# A minibinder for peptidoglycan-associated lipoprotein

Target, peptidoglycan-associated lipoprotein: MILKKTTIAFLALFMLSGCGAKKKPIDTGITNEVEESSLASDFERRAGDRVFFALNKSDISPQAKEQLSKQANWLKSHPNTEATIEGHCDERGTREYNLALGERRAEAVRKYLTNNLGVMNKLDTISYGKERPAVLGDNEAAWAQNRRAVTSIK

Starting binder: SKEEELEEVMKEGMEKLKEKIAEAKKPIKEMDKEEYEETLEEITRVMMSYYFEARKIAPGSNAVDDFYDEGMELIDEFMEEWKESQQ

Here is the predicted structure of the unmutated complex.
Amino acid sequence: MILKKTTIAFLALFMLSGCGAKKKPIDTGITNEVEESSLASDFERRAGDRVFFALNKSDISPQAKEQLSKQANWLKSHPNTEATIEGHCDERGTREYNLALGERRAEAVRKYLTNNLGVMNKLDTISYGKERPAVLGDNEAAWAQNRRAVTSIK
Amino acid sequence: SKEEELEEVMKEGMEKLKEKIAEAKKPIKEMDKEEYEETLEEITRVMMSYYFEARKIAPGSNAVDDFYDEGMELIDEFMEEWKESQQ
């Protein structure tokens, strides 16, 4: 039933959603847009935005659990922030299998954040499969960096 | 009810997935890499379409997670069988 105010990124609480010719320090939508950009950068810096996986796995490793705890703490400190959990794979395997694997990775992270860590923020998932490599290369160093889930602040 | 709808979707999805895998296994020894990849994509697409439908009905459901995990386990077994057939 309840729908989070998904347009908050473009609206201030008690302010009109109007947008003037110039940005005002306390005004609405432009401030929210700048604030979201700053929030994404702050998230990456303070919490870290990604966790990694072994080949063909979607299990949340101990190292990933530590990283997700930092992400959860940040998200709880920013309750109006929404995020998309992006699932990614390395280049090996077929497109459709990697889309499925990427989605499983994203959902595993989302479920861990909500069910195990108590995050109440709206979290969506998307899978990019193998289509958005973080590191180009056909070697284990590149592949290890590509087997990941990335929390993208909206 | 949503519970009945969910159970029906997952049951149909698992049945369809198992049928596709069983049919794929018949020619498995003669399946070259290109044919294997096309078949794997088709099988995975079937499972994922039912998974997304089930998740839409019951977001965050453990039963939907179990459906996904069981489906992927079957797909992984097919992948291993093909690899073994090529040795």

All structures and changes in binding described here were computed, not measured.

## Along the binder's second and third helices

In round 1, asparagine in place of Met48 and methionine in place of Asp76 were predicted to worsen binding. Met48 had rested against target Ala100, and Asp76 had hydrogen-bonded to target Tyr97. The variant could not be placed reliably; losing either the nonpolar contact or the hydrogen bond may have hurt.

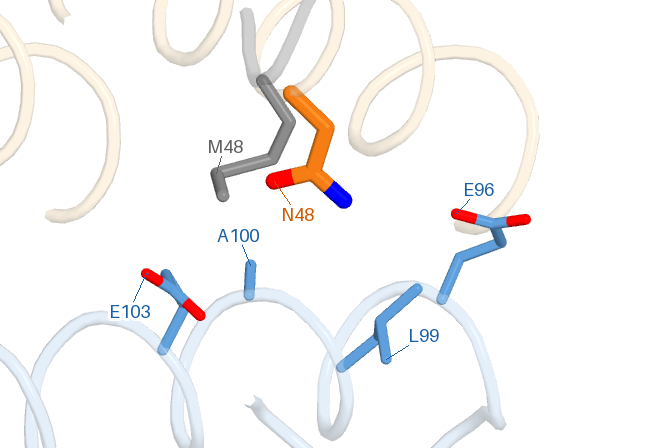
Asparagine (orange) in place of binder Met48 (gray), with target Glu96, Leu99, Ala100 and Glu103 in blue. The close-ups each come from a single predicted structure, whose polar contacts are dashed; some don't hold up in repeat predictions, and the text doesn't count them.

Round 2 put aspartate in place of Glu41 and glutamate in place of Arg55, giving a weaker predicted binder than the baseline, still the starting design. Glu41 had touched target Thr94 and Glu96, while Arg55 had formed salt bridges with target Glu103 and Glu107. The new pose was uncertain, but those acids would plausibly repel a glutamate.

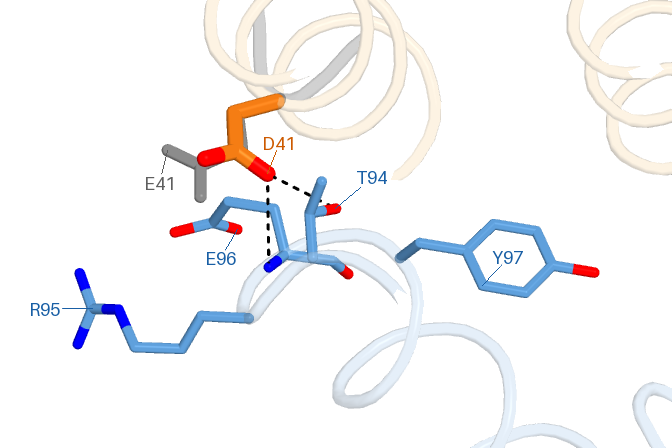
Aspartate in place of binder Glu41, beside target Thr94, Arg95, Glu96 and Tyr97.

With tyrosine in place of Arg45 and isoleucine in place of Tyr68, predicted binding fell in round 3. Arg45 had leaned on target Glu96; Tyr68 had lain against target Arg104 and hydrogen-bonded to the backbone of target Ala100. No dependable pose emerged, and neither mutation could be blamed separately.

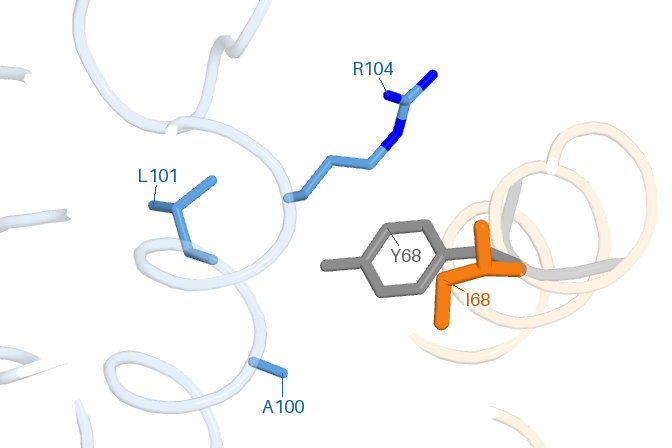
Isoleucine in place of binder Tyr68, overlaid on the earlier pose near target Ala100, Leu101 and Arg104.

Round 4's lysines in place of Arg55 and Tyr68 made modelled binding worse. The first kept a positive charge for target Glu103 and Glu107, but the second put another where a ring had met target Arg104. Repulsion there was possible, though the new contacts were unresolved.

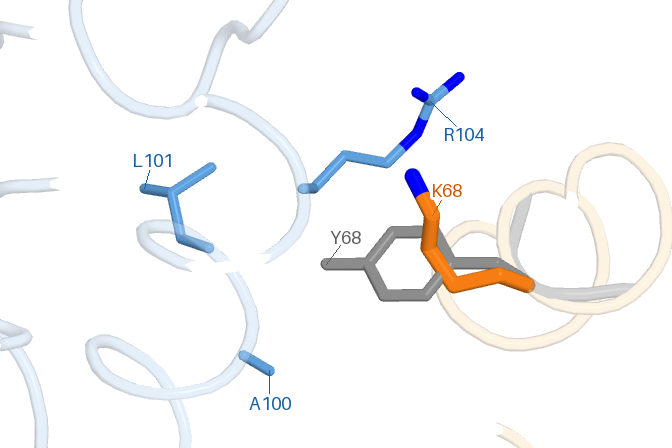
Lysine in place of binder Tyr68, overlaid on the earlier pose near target Ala100, Leu101 and Arg104.

## Around target Glu96, Tyr97 and Ala100

The round 5 variant, with valine in place of Thr44, was a far stronger predicted binder and became the baseline. This second-helix position had touched target Glu96 and now reached target Tyr97 too. Valine trades threonine's hydroxyl for a methyl group at similar size, which probably suited the aromatic neighbor.

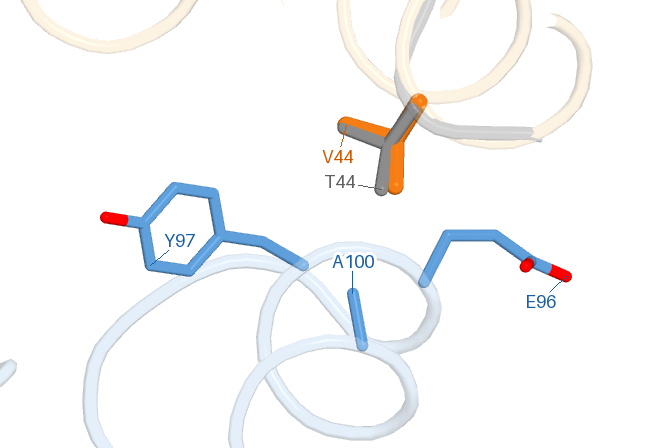
Valine in place of binder Thr44, with target Glu96, Tyr97 and Ala100.

Leucines in place of Val44 and Arg45 sent predicted binding sharply down in round 6. Val44 had fitted against target Glu96 and Tyr97, and Arg45 had formed a salt bridge with that glutamate. Extra bulk or lost charge could have been responsible, but there was no trustworthy structure to inspect.

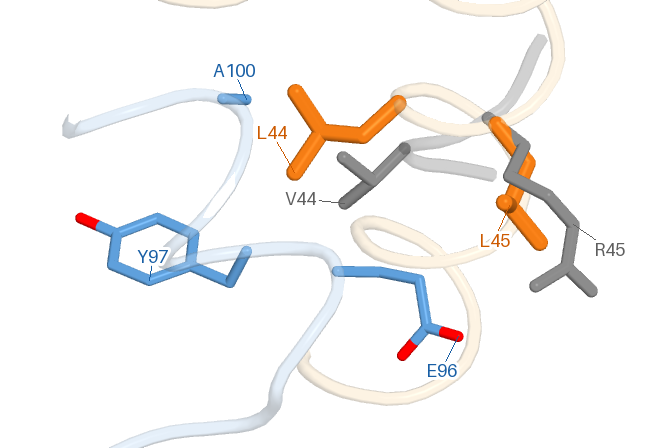
Leucines in place of binder Val44 and Arg45, near target Glu96, Tyr97 and Ala100.

In round 7, leucine in place of Ile75 and methionine in place of Asp76 made computed binding much worse. Both third-helix residues had engaged target Tyr97, Ile75 by packing and Asp76 by a hydrogen bond. The variant's placement was unclear, and Met76 again had a companion mutation, leaving its own effect unknown.

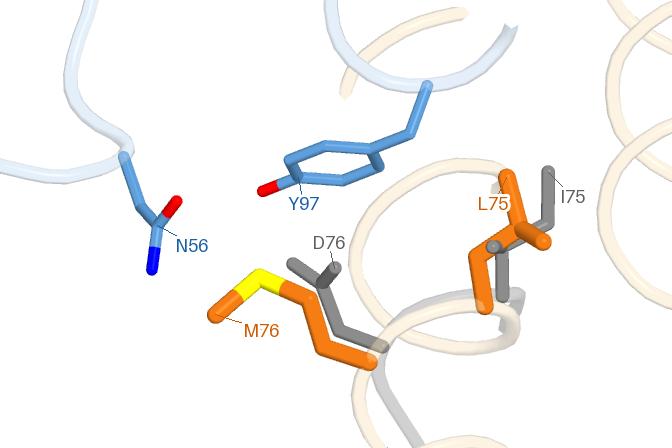
Leucine in place of binder Ile75 and methionine in place of Asp76, near target Asn56 and Tyr97.

Round 8 built leucine in place of Met48 into the baseline and gave a far weaker predicted binder. Methionine had stretched from the second helix across target Ala100 and Glu103. A shorter, branched chain may have fitted that surface poorly, although no reliable pose confirmed this.

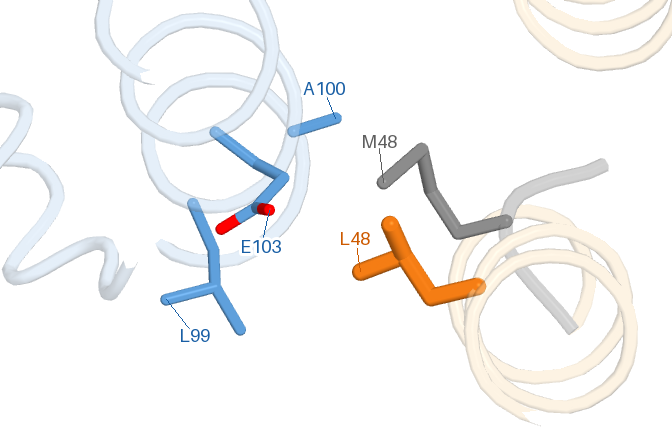
Leucine in place of binder Met48, facing target Leu99, Ala100 and Glu103.

Aspartate in place of Glu41, now alone, raised predicted binding greatly in round 9 and joined the baseline. Glutamate had touched target Thr94 and Glu96 and hydrogen-bonded to the backbone of target Arg95. Aspartate kept the Glu96 contact and hydrogen-bonded instead to target Thr94 and the Glu96 backbone. The shorter acid seemed well suited to the beginning of this target helix, which also cast suspicion on Glu55 in round 2.

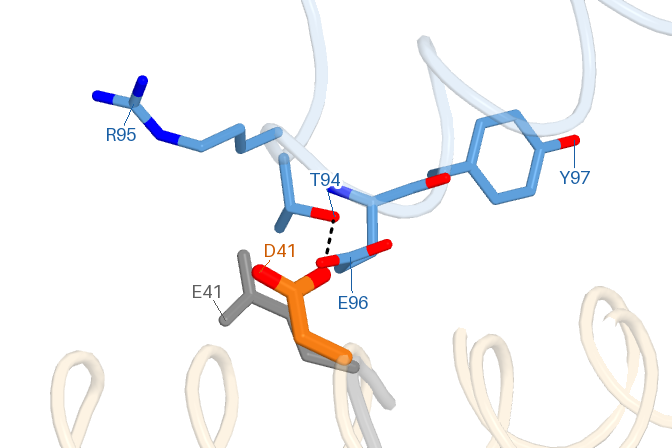
Aspartate in place of binder Glu41, with target Thr94, Arg95, Glu96 and Tyr97.

## The second helix and the adjoining loop

In round 10, asparagine in place of Arg55 was predicted to weaken binding. Arginine had paired with target Glu103 and Glu107 and hydrogen-bonded to target Thr125, on a strand. Asparagine held no lasting contact, probably for want of reach and charge, and binder Asn62 lost its hydrogen bond to target Lys111.

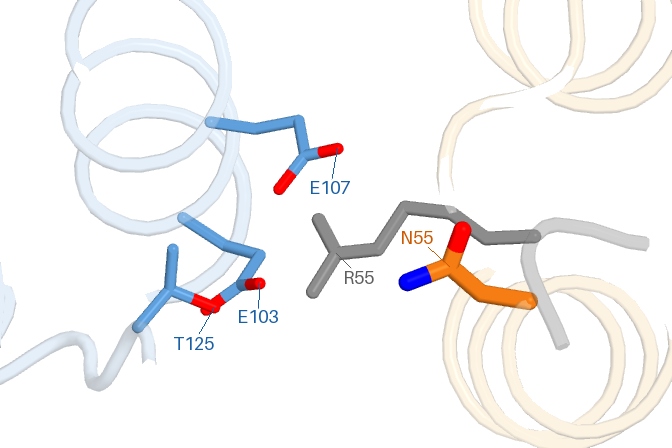
Asparagine in place of binder Arg55, with target Glu103, Glu107 and Thr125.

The round 11 variant, with methionine in place of Ser61, was modelled as neither stronger nor weaker and was not kept. Either side chain at this loop position only grazed target Lys111, so there was probably little to gain or lose.

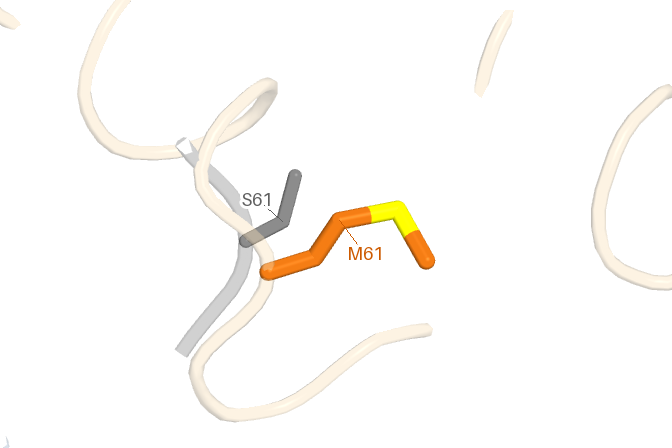
Methionine in place of binder Ser61, with no target residue near enough to draw.

With isoleucine in place of Val44, predicted binding dropped steeply in round 12. The position still touched target Glu96 and Tyr97, but binder Asp41 lost its bond to the target backbone, binder Tyr68 its packing against target Ala100, and binder Ile75 its contact with target Tyr97. The extra carbon may have nudged the surfaces apart.

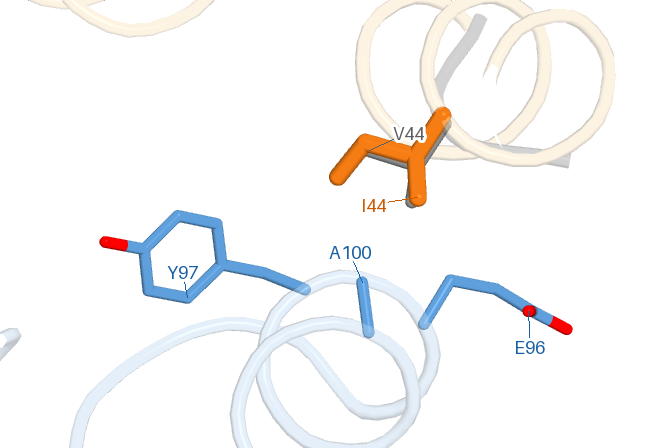
Isoleucine in place of binder Val44, with target Glu96, Tyr97 and Ala100.

## Around target Arg104 and Lys111

In round 13, alanine in place of Asp65 made no appreciable difference to predicted binding, and the baseline stayed. This third-helix aspartate had touched target Arg104 and formed a salt bridge with target Lys111; alanine sat against target Glu107 and Lys111. Gains elsewhere, including a hydrogen bond from binder Tyr51 to target Glu103, may have offset losses such as binder Arg55's bridge to target Glu107.

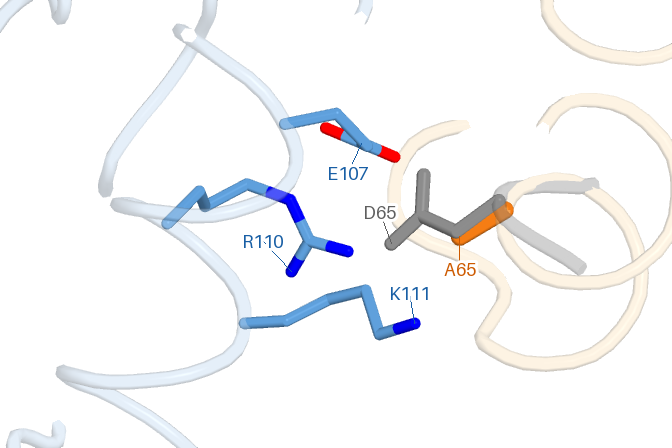
Alanine in place of binder Asp65, with the old binder overlaid on the new pose near target Glu107, Arg110 and Lys111.

Round 14's variant, with tryptophan in place of Tyr68, was much the weaker predicted binder. Tryptophan kept contact with target Ala100 and Arg104 and added target Glu103, but lacked tyrosine's hydrogen bonds to the target backbone at Ala100 and Leu101. Despite new packing elsewhere, binder Asp41 and Gly60 lost hydrogen bonds and binder Met48 left target Glu103, suggesting that the larger ring disturbed the fit.

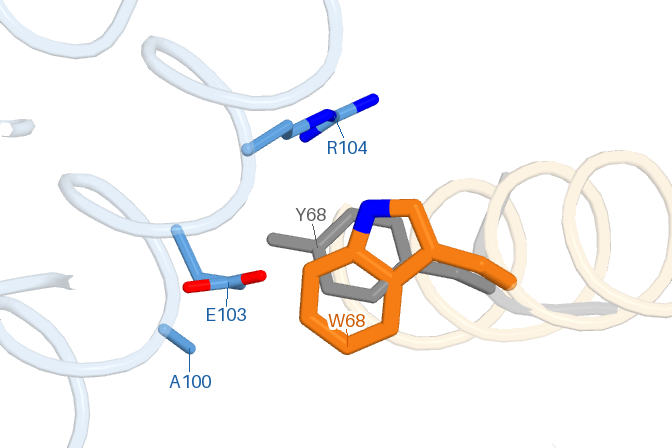
Tryptophan in place of binder Tyr68, with the old binder overlaid on the new pose near target Ala100, Glu103 and Arg104.

Histidine in place of Asp41 and methionine in place of Asp65 took computed binding far below the baseline in round 15. Asp41 had hydrogen-bonded to target Thr94 and the Glu96 backbone, and Asp65 had paired with target Lys111. No convincing pose remained. Since alanine had been tolerated at position 65, histidine was the likelier cause, though methionine's bulk could also have mattered.

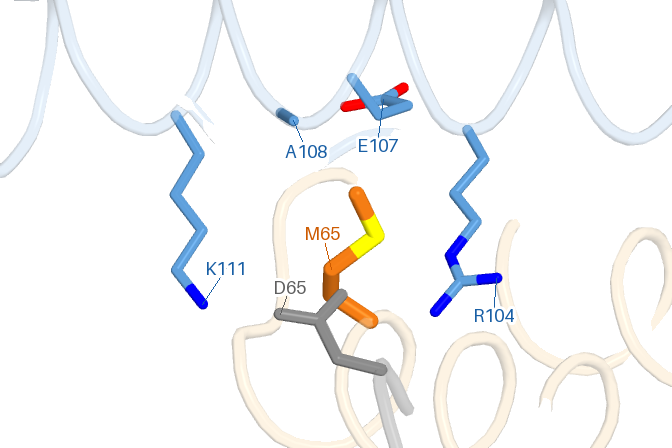
Methionine in place of binder Asp65, near target Arg104, Glu107, Ala108 and Lys111.

In round 16, alanine in place of Asp65 and leucine in place of Tyr68 were predicted to improve binding, and both entered the baseline. Ala65 traded target Arg104 and Lys111 for Glu107. Leu68 gave up tyrosine's backbone hydrogen bonds and lay against target Glu103 and Arg104, presumably along their nonpolar stems. Binder Tyr51 gained hydrogen bonds to target Glu103 and Glu107, while binder Asp41, Phe52 and Arg55 lost some contact. Because alanine alone had been neutral, the gain probably came from leucine or from the pairing.

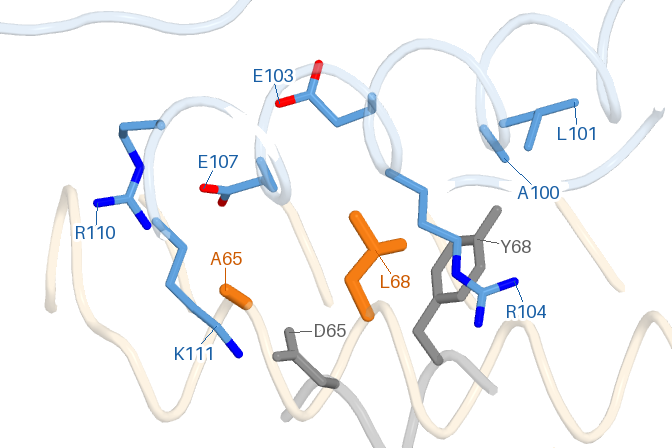
Alanine in place of binder Asp65 and leucine in place of Tyr68, near target Ala100, Glu103, Arg104, Glu107 and Lys111.

Built from that baseline, round 17's variant had lysine in place of Arg55 and glutamate in place of Asp69; it was predicted to bind about equally and was not kept. Lysine preserved the salt bridge to target Glu103 and the hydrogen bonds to target Thr125. Glutamate preserved the bridge to target Arg104, although binder Glu73 lost its own. Conserving the charges apparently sufficed.

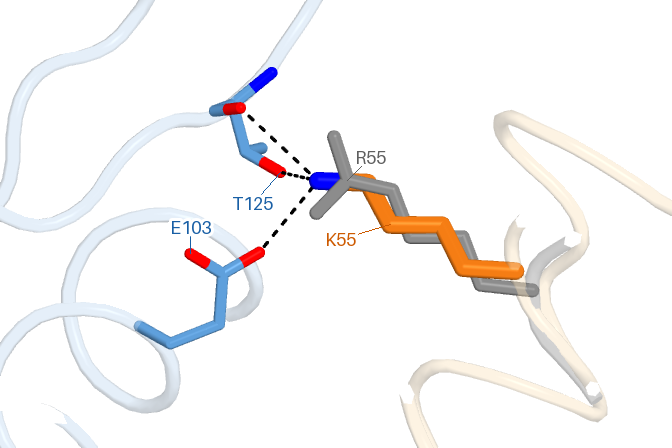
Lysine in place of binder Arg55, with target Glu103 and Thr125.

Isoleucine in place of Asn62 and serine in place of Asp69 left predicted binding flat in round 18, and the baseline stood. Position 62 exchanged a hydrogen bond to target Asn115 for packing against target Lys111 and Asn115, while position 69 held target Arg104 by a hydrogen bond instead of a salt bridge. The effects may have been small or may have cancelled.

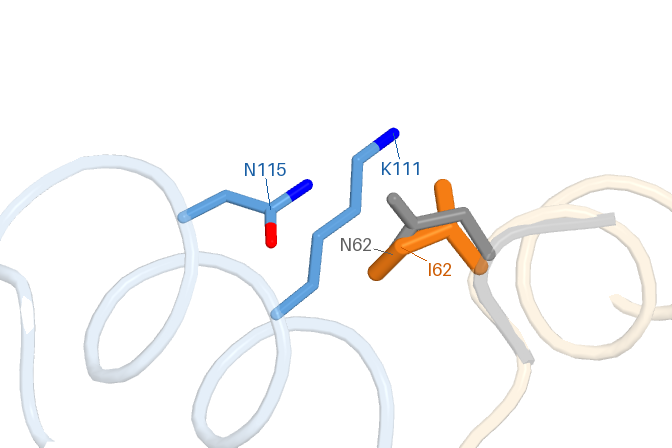
Isoleucine in place of binder Asn62, with target Lys111 and Asn115.

## The whole interface

The best design came from round 16, carried Asp41, Val44, Ala65 and Leu68, and was predicted to bind far better than the start, in a confidently modelled complex.

Final binder: SKEEELEEVMKEGMEKLKEKIAEAKKPIKEMDKEEYEETLDEIVRVMMSYYFEARKIAPGSNAVADFLDEGMELIDEFMEEWKESQQ

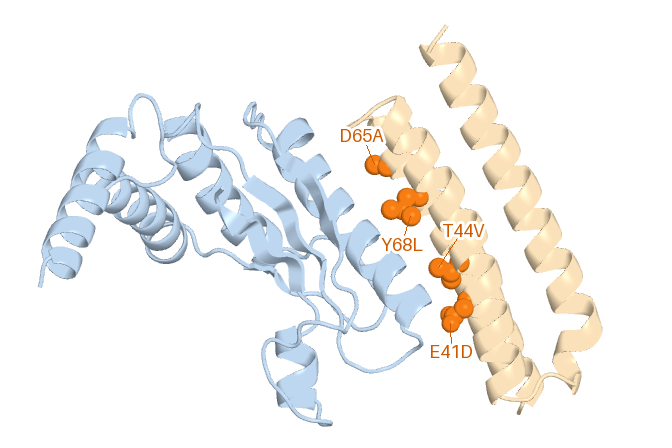
The final complex, with the target pale blue, the binder pale orange and side chains that differ from the start as orange spheres.

The predictions favored close control of side-chain size: a short acid at binder position 41 for target Thr94 and Glu96, valine at 44 against target Glu96 and Tyr97, and flexible methionine at 48 across target Ala100 and Glu103. They also favored leucine at 68 beside target Arg104, paired with alanine at 65, and a long, positive side chain at 55 for target Glu103 and Thr125. Binder Arg45, Ile75 and Asp76 seemed worth keeping around target Glu96 and Tyr97, though they were changed only in paired mutations. Binder positions 61, 62 and 69 tolerated the replacements tried.

The models argued against anything larger than valine at binder position 44, leucine at 48, a short neutral or an acidic residue at 55, and tryptophan at 68. Overall, a snug fit along the target helix appeared to matter more to predicted binding than preserving every hydrogen bond.